The starting design is a 70-residue minibinder that rests against an RNA methyltransferase, using its third helix, the loop before that helix, and a small part of its first helix.

Target sequence: MRKLKTIEMHRLSVDEFKSASKMPLIVVLDNVRSLYNVGSVFRSADAFRVEAVWLCGVTGCPPNAEIQKTALGGEDSVDWRYFKDTEDAVRELHDKGYFVWSVEQVEGSTKLQDLNVGDGTACAVILGNEVKGVQQSVVDMSDGCIEIPQFGTKHSLNVSVTAGIVVWEFAKQLVIGKK

Starting binder: QEDFVDNFIKAAYLKANPAEQAELLRLAREKDRKLRKHGGKASRMPPADYKRFVETLKKIYRMVMLQAAR

Backbone model:
């Protein structure tokens, strides 16, 4: 097996990305504190053509040098919006007909490996504060909750790592696994 | 979309037994009725109505996931 050179890997320009069809997934950041985590989420969102990243509450927004360090331009390709209150973002998602998932360890959560994203269903996933997780009010407004099973010594994953795992699972079901 | 607004619900309906089909249809109609009462916008619902609307959505999701687990 040979490693591919950068020129051998076909990648979109920013303008090509903006005109390309998107995975019907919106990633919502509920009061994420770290600008490095925000930038890392943009990078994952870019890689899989996520429809948008919605930035809520204390979550920092582009342009920002610390976001750029981990996003590496993904914040220029992926659409994003700011909401002062995450609850208003959820209400707008429901107006759009999106199924809203909070990524949180709650009673009655769906384990990620058991998630079934029906064909043609637009979804949003909400990722929370590094310390507090997703606000209880937002969990209560969500249609369901996703939990990533963990078997180690810690109770939680880094929010950008969580985003990468969840975005991959949606891409697998909505884009890669089709055909 | 149509009365089964989401393909997710429609797919579950087609795989469900008759009792589950009846309940999924009932819940889908309840969801649509609540939306129509507020001009098709969940964001227009008063807080209590919005809470009941989300409870209906959660019931639909739970039924769909229980079928997937079988």
């Amino acid at each position: 097996m040979r490693k591919l050179k950068t020129i051998e890997m076909h990648r979109l320009s920013v303008d090509e990305f903006k005109s390309a069809s998107k995975m019907p997934l919106i990633v919502v950041l509920d009061n994420v504190r770290s600008l490095y985590n925000v930038g890392s989420v943009f990078r994952s969102a870019d890689a899989f053509r996520v429809e948008a990243v919605w930035l809520c509450g204390v979550t920092g927004c582009p342009p920002n040098a610390e976001i750029q360090k981990t996003a590496l331009g993904g914040e220029d390709s992926v659409d994003w919006r700011y909401f002062k209150d995450t609850e208003d973002a959820v209400r707008e998602l429901h107006d759009k007909g999106y199924f809203v998932w909070s990524v949180e360890q709650v009673e009655g959560s769906t384990k990620l490996q058991d998630l079934n994203v029906g064909d043609g269903t637009a979804c949003a996933v909400i990722l929370g504060n590094e310390v507090k997780g997703v606000q209880q009010s937002v969990v209560d407004m969500s249609d369901g909750c996703i939990e990533i099973p963990q078997f180690g010594t810690k109770h939680s994953l880094n929010v950008s790592v969580t985003a990468g795992i969840v975005v991959w699972e949606f891409a697998k079901q909505l884009v890669i696994g089709k055909k | 979309q149509e009365d089964f607004v989401d393909n997710f619900i429609k797919a579950a309906y087609l795989k469900a037994n008759p009792a589950e089909q009846a309940e999924l249809l009932r819940l889908a109609r309840e969801k649509d009725r609540k939306l129509r009462k507020h001009g098709g916008k969940a964001s227009r619902m008063p807080p209590a109505d919005y809470k009941r609307f989300v409870e209906t959505l959660k019931k639909i999701y739970r039924m769909v996931m229980l079928q997937a687990a079988r």

Binder loop residues Lys41, Ala42 and Ser43 gather around the target's Asp95. Along the third helix, Tyr50 hydrogen-bonds to target His94, Leu57 lies against target His94 and Asp143, and Tyr61 meets target Trp101. From the first helix, Phe8 reaches a patch around target Phe99.

All structures and outcomes here are computed rather than measured, with each change judged by how a structure prediction model rates the interface. Each mutant is made from, and compared with, the best design so far, called the parent sequence.

The first mutant, Ala42Arg, is expected to reduce affinity. In the parent sequence, this loop alanine sits against target His94 and hydrogen-bonds through its backbone to Asp95. With arginine the binder cannot be placed reliably, so a poor fit for the long side chain is only a guess.

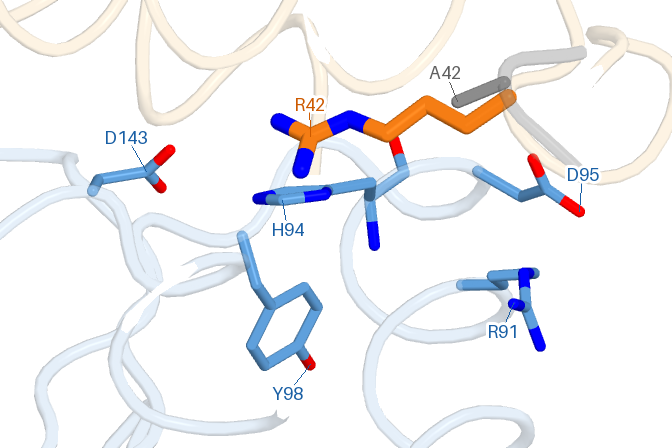
Ala42Arg laid onto the parent pose near target His94 and Asp95, with the old side chain gray, the new one orange and target residues blue. Each close-up shows one of several predicted models, with close polar atoms joined by dashes; the text goes by what most predictions agree on, which may be fewer bonds.

With Asp3Thr/Phe4Pro, predicted binding is much stronger. Neither original residue, at the start of the first helix, has a steady hold on the target. Now Thr3 grazes target Lys96 and Gly97, while Pro4 settles against Gly97, Tyr98, Thr121 and Ala122. Binder Val5 and Asn7 also make contact, and Lys15 forms a salt bridge with target Asp119, although binder Lys58 loses a hydrogen bond. Proline suits the beginning of a helix and may help seat this one, but the two changes share the credit. Both carry forward.

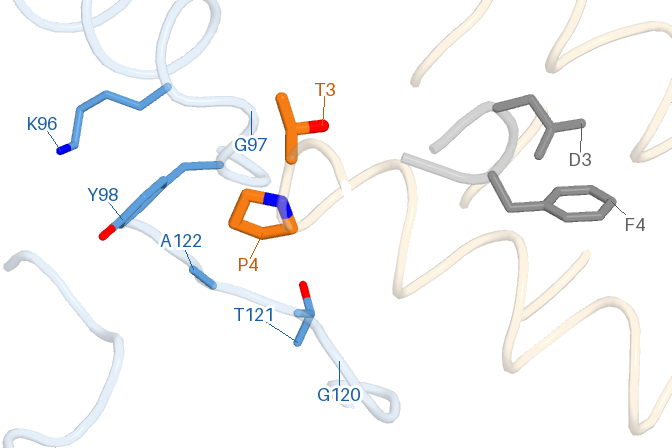
Asp3Thr/Phe4Pro, with the old binder laid onto the new pose, near target Lys96, Gly97, Tyr98 and Ala122.

Asn7Arg leaves predicted binding about the same and is not kept. The first-helix asparagine rests on target Gly120, which arginine only brushes. The added charge finds no partner there.

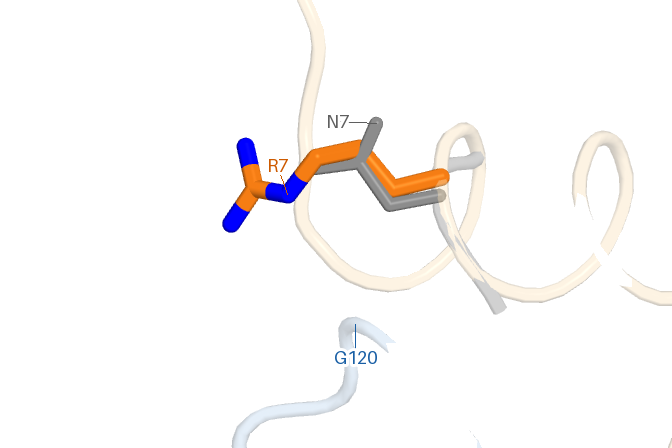
Asn7Arg beside target Gly120.

The double change Ala42Gln/Tyr50Gln is computed to be highly unfavorable. In the parent sequence, Ala42 holds to target His94 and Asp95, while Tyr50 lies across target Arg91, His94 and Met141. The mutant yields no trustworthy arrangement. Losing the broad aromatic ring is a plausible cause, though either change could contribute.

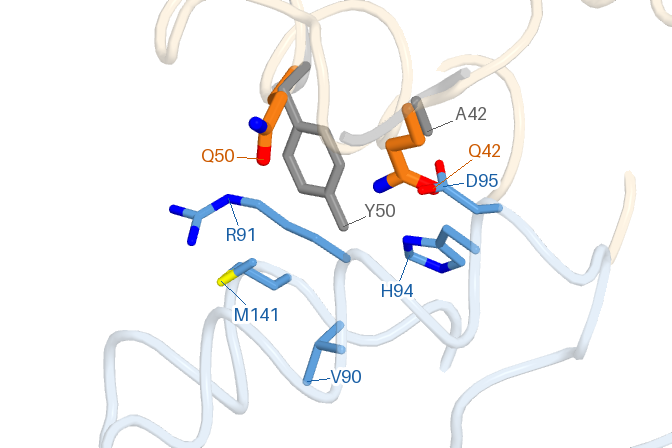
Ala42Gln/Tyr50Gln superimposed on the parent pose, with target Arg91, His94, Asp95 and Met141.

Tyr61Leu, in the third helix, is expected to enhance affinity. Tyrosine contacts target Phe99 and Trp101 and hydrogen-bonds to the backbone of Asn116. Leucine gives up that bond, keeps both aromatic partners and adds target Asp143. Binder Ile60 and Met65 now reach the same aromatic patch, while some first-helix contacts, including the Lys15 salt bridge, disappear. A more compact hydrophobic side chain may let the helix sit more snugly. Leu61 joins the parent sequence.

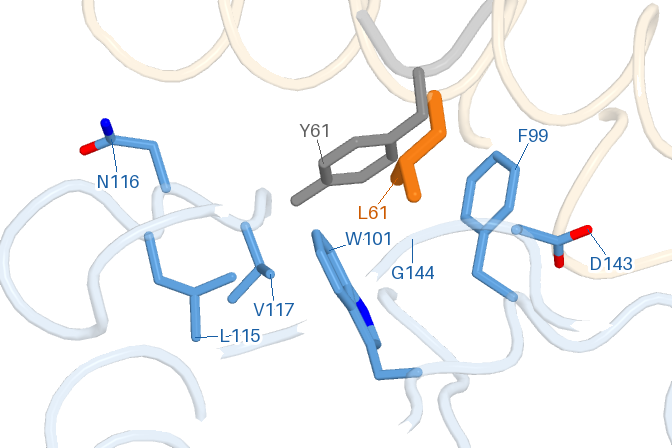
Tyr61Leu among target Phe99, Trp101, Asn116 and Asp143.

Back in the first helix, Phe8Ala is expected to help a great deal. Alanine touches target Phe99 and Thr121, just as phenylalanine does. Elsewhere, binder Ala11 gains contact with target Asp119, and binder Tyr50 with target His94. The ring may simply be more bulk than this spot comfortably holds. This mutant becomes the parent sequence.

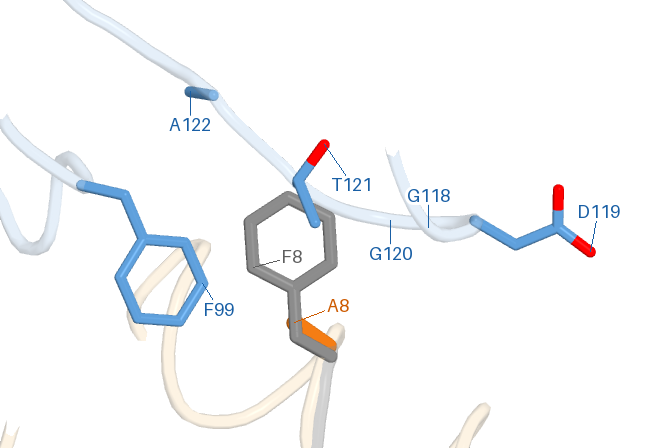
Phe8Ala facing target Phe99 and the stretch from Gly118 to Ala122.

Predicted binding is weaker for Ala8Leu/Leu57Phe. Leu8 keeps alanine's partners, and Phe57 in the third helix adds target Phe99 to His94 and Asp143. Some contacts appear elsewhere, but the Ala11 and Tyr50 contacts that arrived with Ala8 are lost. That fits a preference for a small residue at position 8, although the effect cannot be separated from that of Phe57.

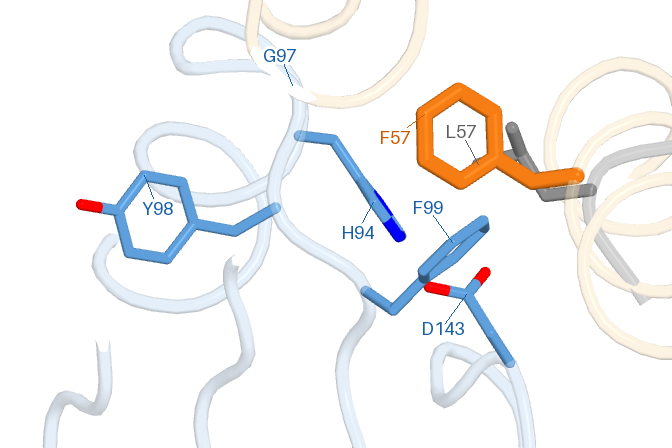
The Leu57Phe change, with target His94, Phe99 and Asp143.

Leu61Ser is expected to reduce affinity sharply. Serine still touches target Phe99 but loses Trp101 and Asp143, and binder Ala11, Ser43 and Tyr50 shed contacts too. Taken with the tyrosine result, this suggests that position 61 needs a medium-sized hydrophobic group, with serine too short and polar to cover the aromatic patch.

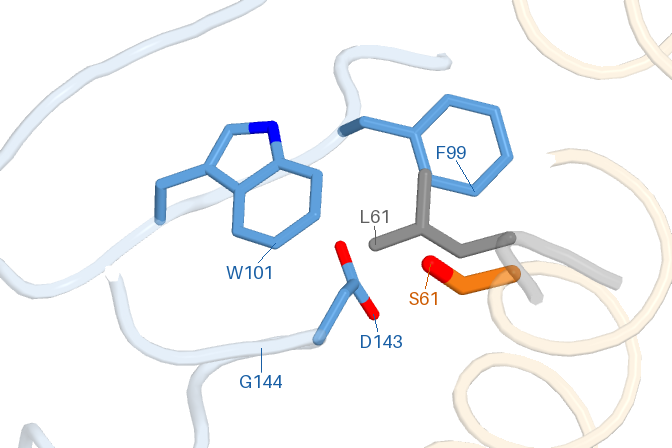
Leu61Ser next to target Phe99, Trp101 and Asp143.

Leu57Arg is computed to be roughly neutral, so leucine stays. Arginine preserves the contacts with target His94 and Asp143, adding a salt bridge to Asp143 and hydrogen bonds to His94 and the Tyr98 backbone. The cost of stripping water from charged groups and ordering a flexible side chain may offset these new bonds.

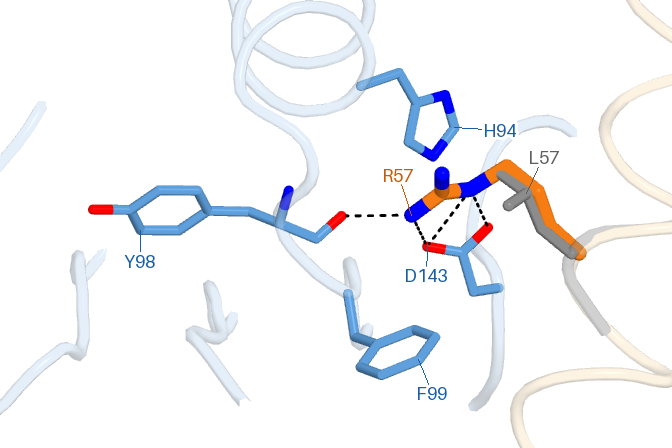
Leu57Arg with target His94, Tyr98, Phe99 and Asp143.

The single change Tyr50Thr is expected to hurt badly. It removes the ring that spans target Arg91, His94 and Met141, along with tyrosine's hydrogen bond to His94, and no dependable binding geometry emerges. Threonine also carries a hydroxyl, but probably lacks the reach and flat surface to stand in.

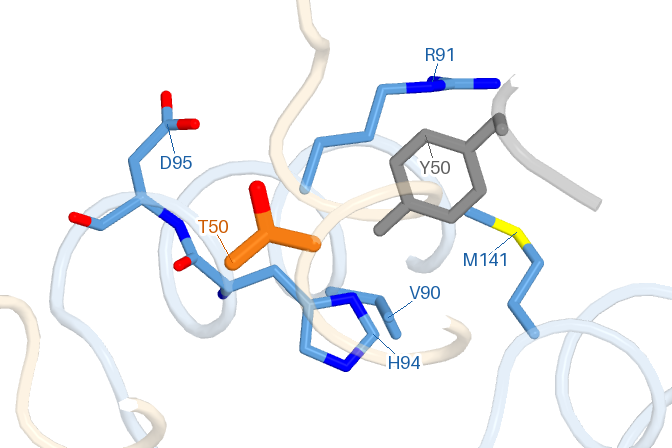
Tyr50Thr overlaid on the parent pose, near target Arg91, His94 and Met141.

Val64Ile makes little difference to predicted binding and is set aside. This third-helix valine skims target Phe99, Gly118 and Thr121, whereas isoleucine leans more fully on Phe99. The salt bridge from binder Lys15 to target Asp119 returns, but binder Ala8 loses touch with Phe99, so gains and losses may cancel.

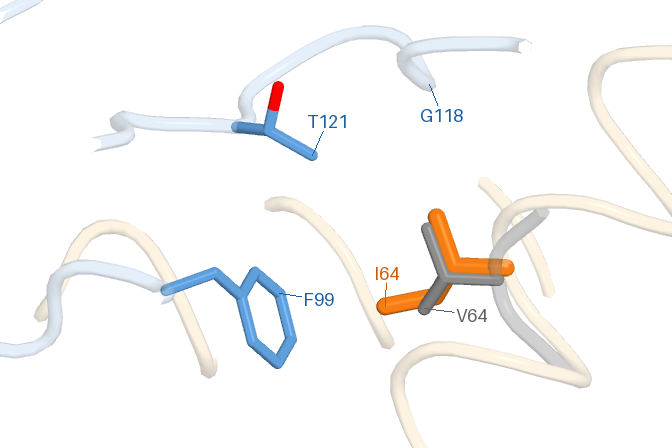
Val64Ile near target Phe99, Gly118 and Thr121.

In the loop, Lys41Ala/Ala42Gly gives much weaker predicted binding. In the parent sequence, Lys41 lies against target Asp95 and the Ala42 backbone hydrogen-bonds to it, while the mutant's placement is uncertain. Trimming lysine may remove useful surface, and glycine may loosen the loop, but neither change is tested alone.

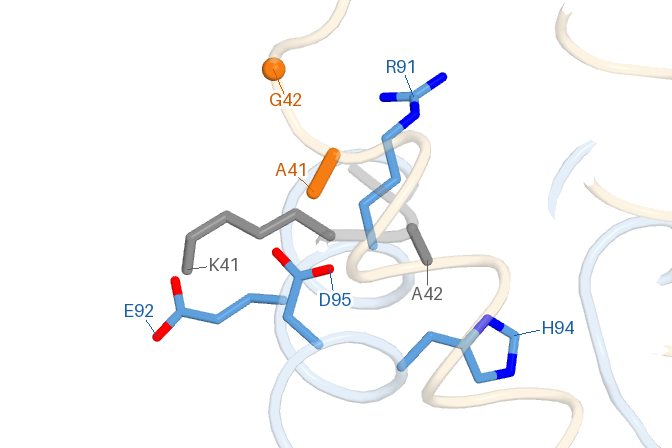
Lys41Ala/Ala42Gly laid onto the parent pose, beside target Arg91, His94 and Asp95.

Ala42Arg, now made in the current parent sequence, is computed to be strongly unfavorable. This time the complex can be modelled. Arginine keeps alanine's backbone bond to target Asp95, lies against His94 and Asp95, and hydrogen-bonds to the His94 backbone, while binder Ala11 leaves target Asp119. These contacts do not readily explain so large a drop.

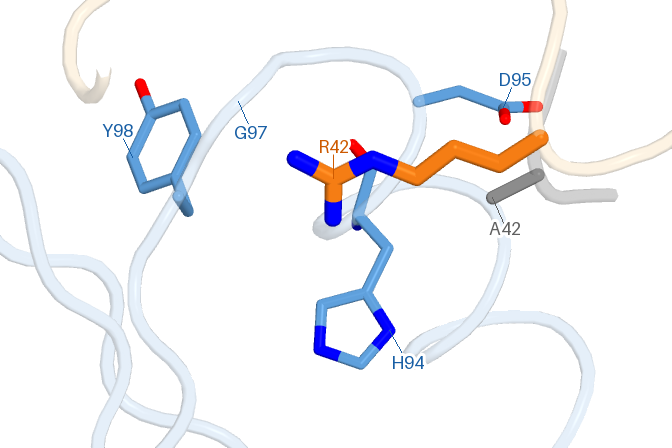
Ala42Arg with target His94, Asp95, Gly97 and Tyr98.

Pro4Lys is expected to reduce affinity greatly. Proline nestles against target Gly97 and Ala122, and with lysine the prediction settles on no convincing complex. A compact, rigid ring seems to suit the start of this helix better than a long, charged chain.

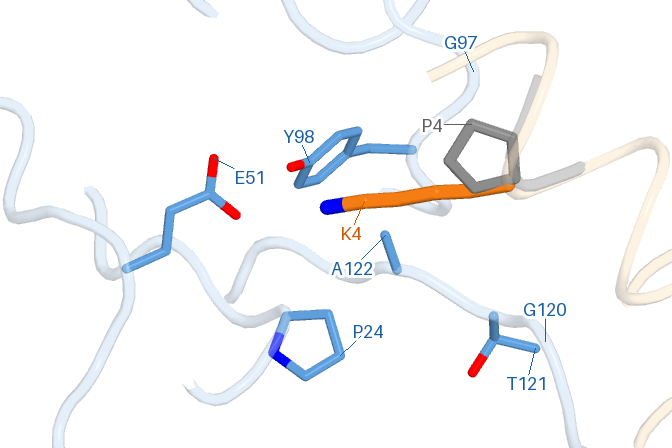
Pro4Lys superimposed on the parent pose, near target Gly97, Tyr98, Thr121 and Ala122.

For Ala8Glu, predicted binding is far weaker. Alanine fits against target Phe99 and Thr121, but the glutamate mutant cannot be positioned with confidence. Glutamate would bring both bulk and negative charge to a seemingly tight spot near target Asp119, and either could be the trouble.

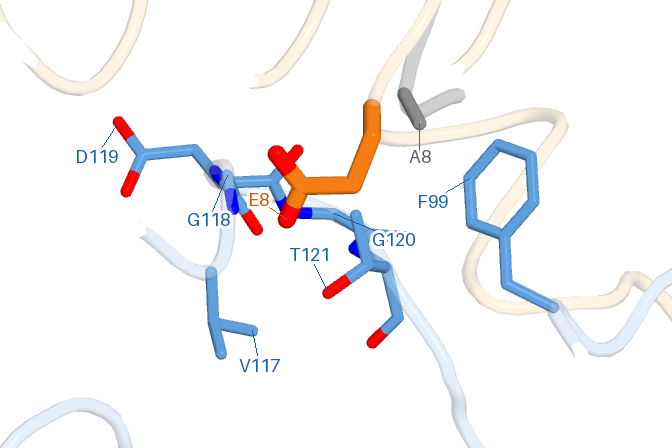
Ala8Glu overlaid on the parent pose, with target Phe99, Asp119 and Thr121.

The best design overall carries Asp3Thr/Phe4Pro/Phe8Ala/Tyr61Leu. Its interface is modelled with confidence, and its predicted binding is much stronger than that of the starting design.

Final binder: QETPVDNAIKAAYLKANPAEQAELLRLAREKDRKLRKHGGKASRMPPADYKRFVETLKKILRMVMLQAAR

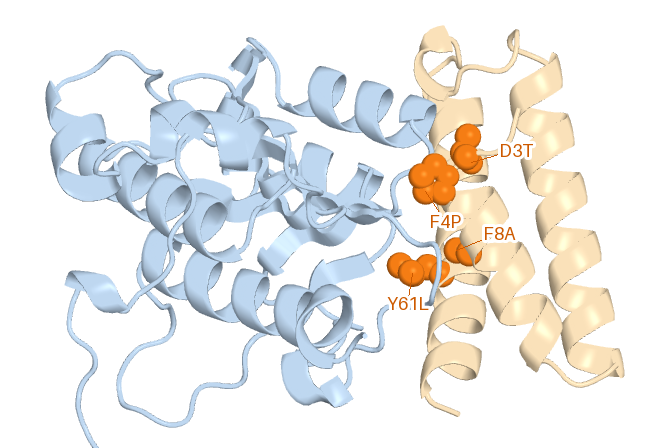
The whole final complex, with the target pale blue, the binder pale orange and the side chains that differ from the start as orange spheres.

Against this target, the predictions favor a close fit over large side chains. On the binder's first helix, that means Pro4, accompanied by Thr3, against target Gly97, and a small, uncharged alanine at position 8 against target Phe99 and Thr121. In the loop, they favor keeping Lys41, Ala42 and Ser43 around target Asp95, although Ser43 is never varied. On the third helix, they favor the aromatic Tyr50 across target Arg91, His94 and Met141, and a medium-sized hydrophobic leucine at position 61 on target Phe99 and Trp101.

Binder positions 7 and 57 tolerate arginine, and 64 tolerates isoleucine, without predicted gain. The choices computed to hurt are lysine at 4, phenylalanine or glutamate at 8, arginine at 42, threonine at 50 and serine at 61. Extra hydrogen bonds and salt bridges do not by themselves improve predicted binding here, so the better guide is to match each side chain's size and polarity to the surface it faces.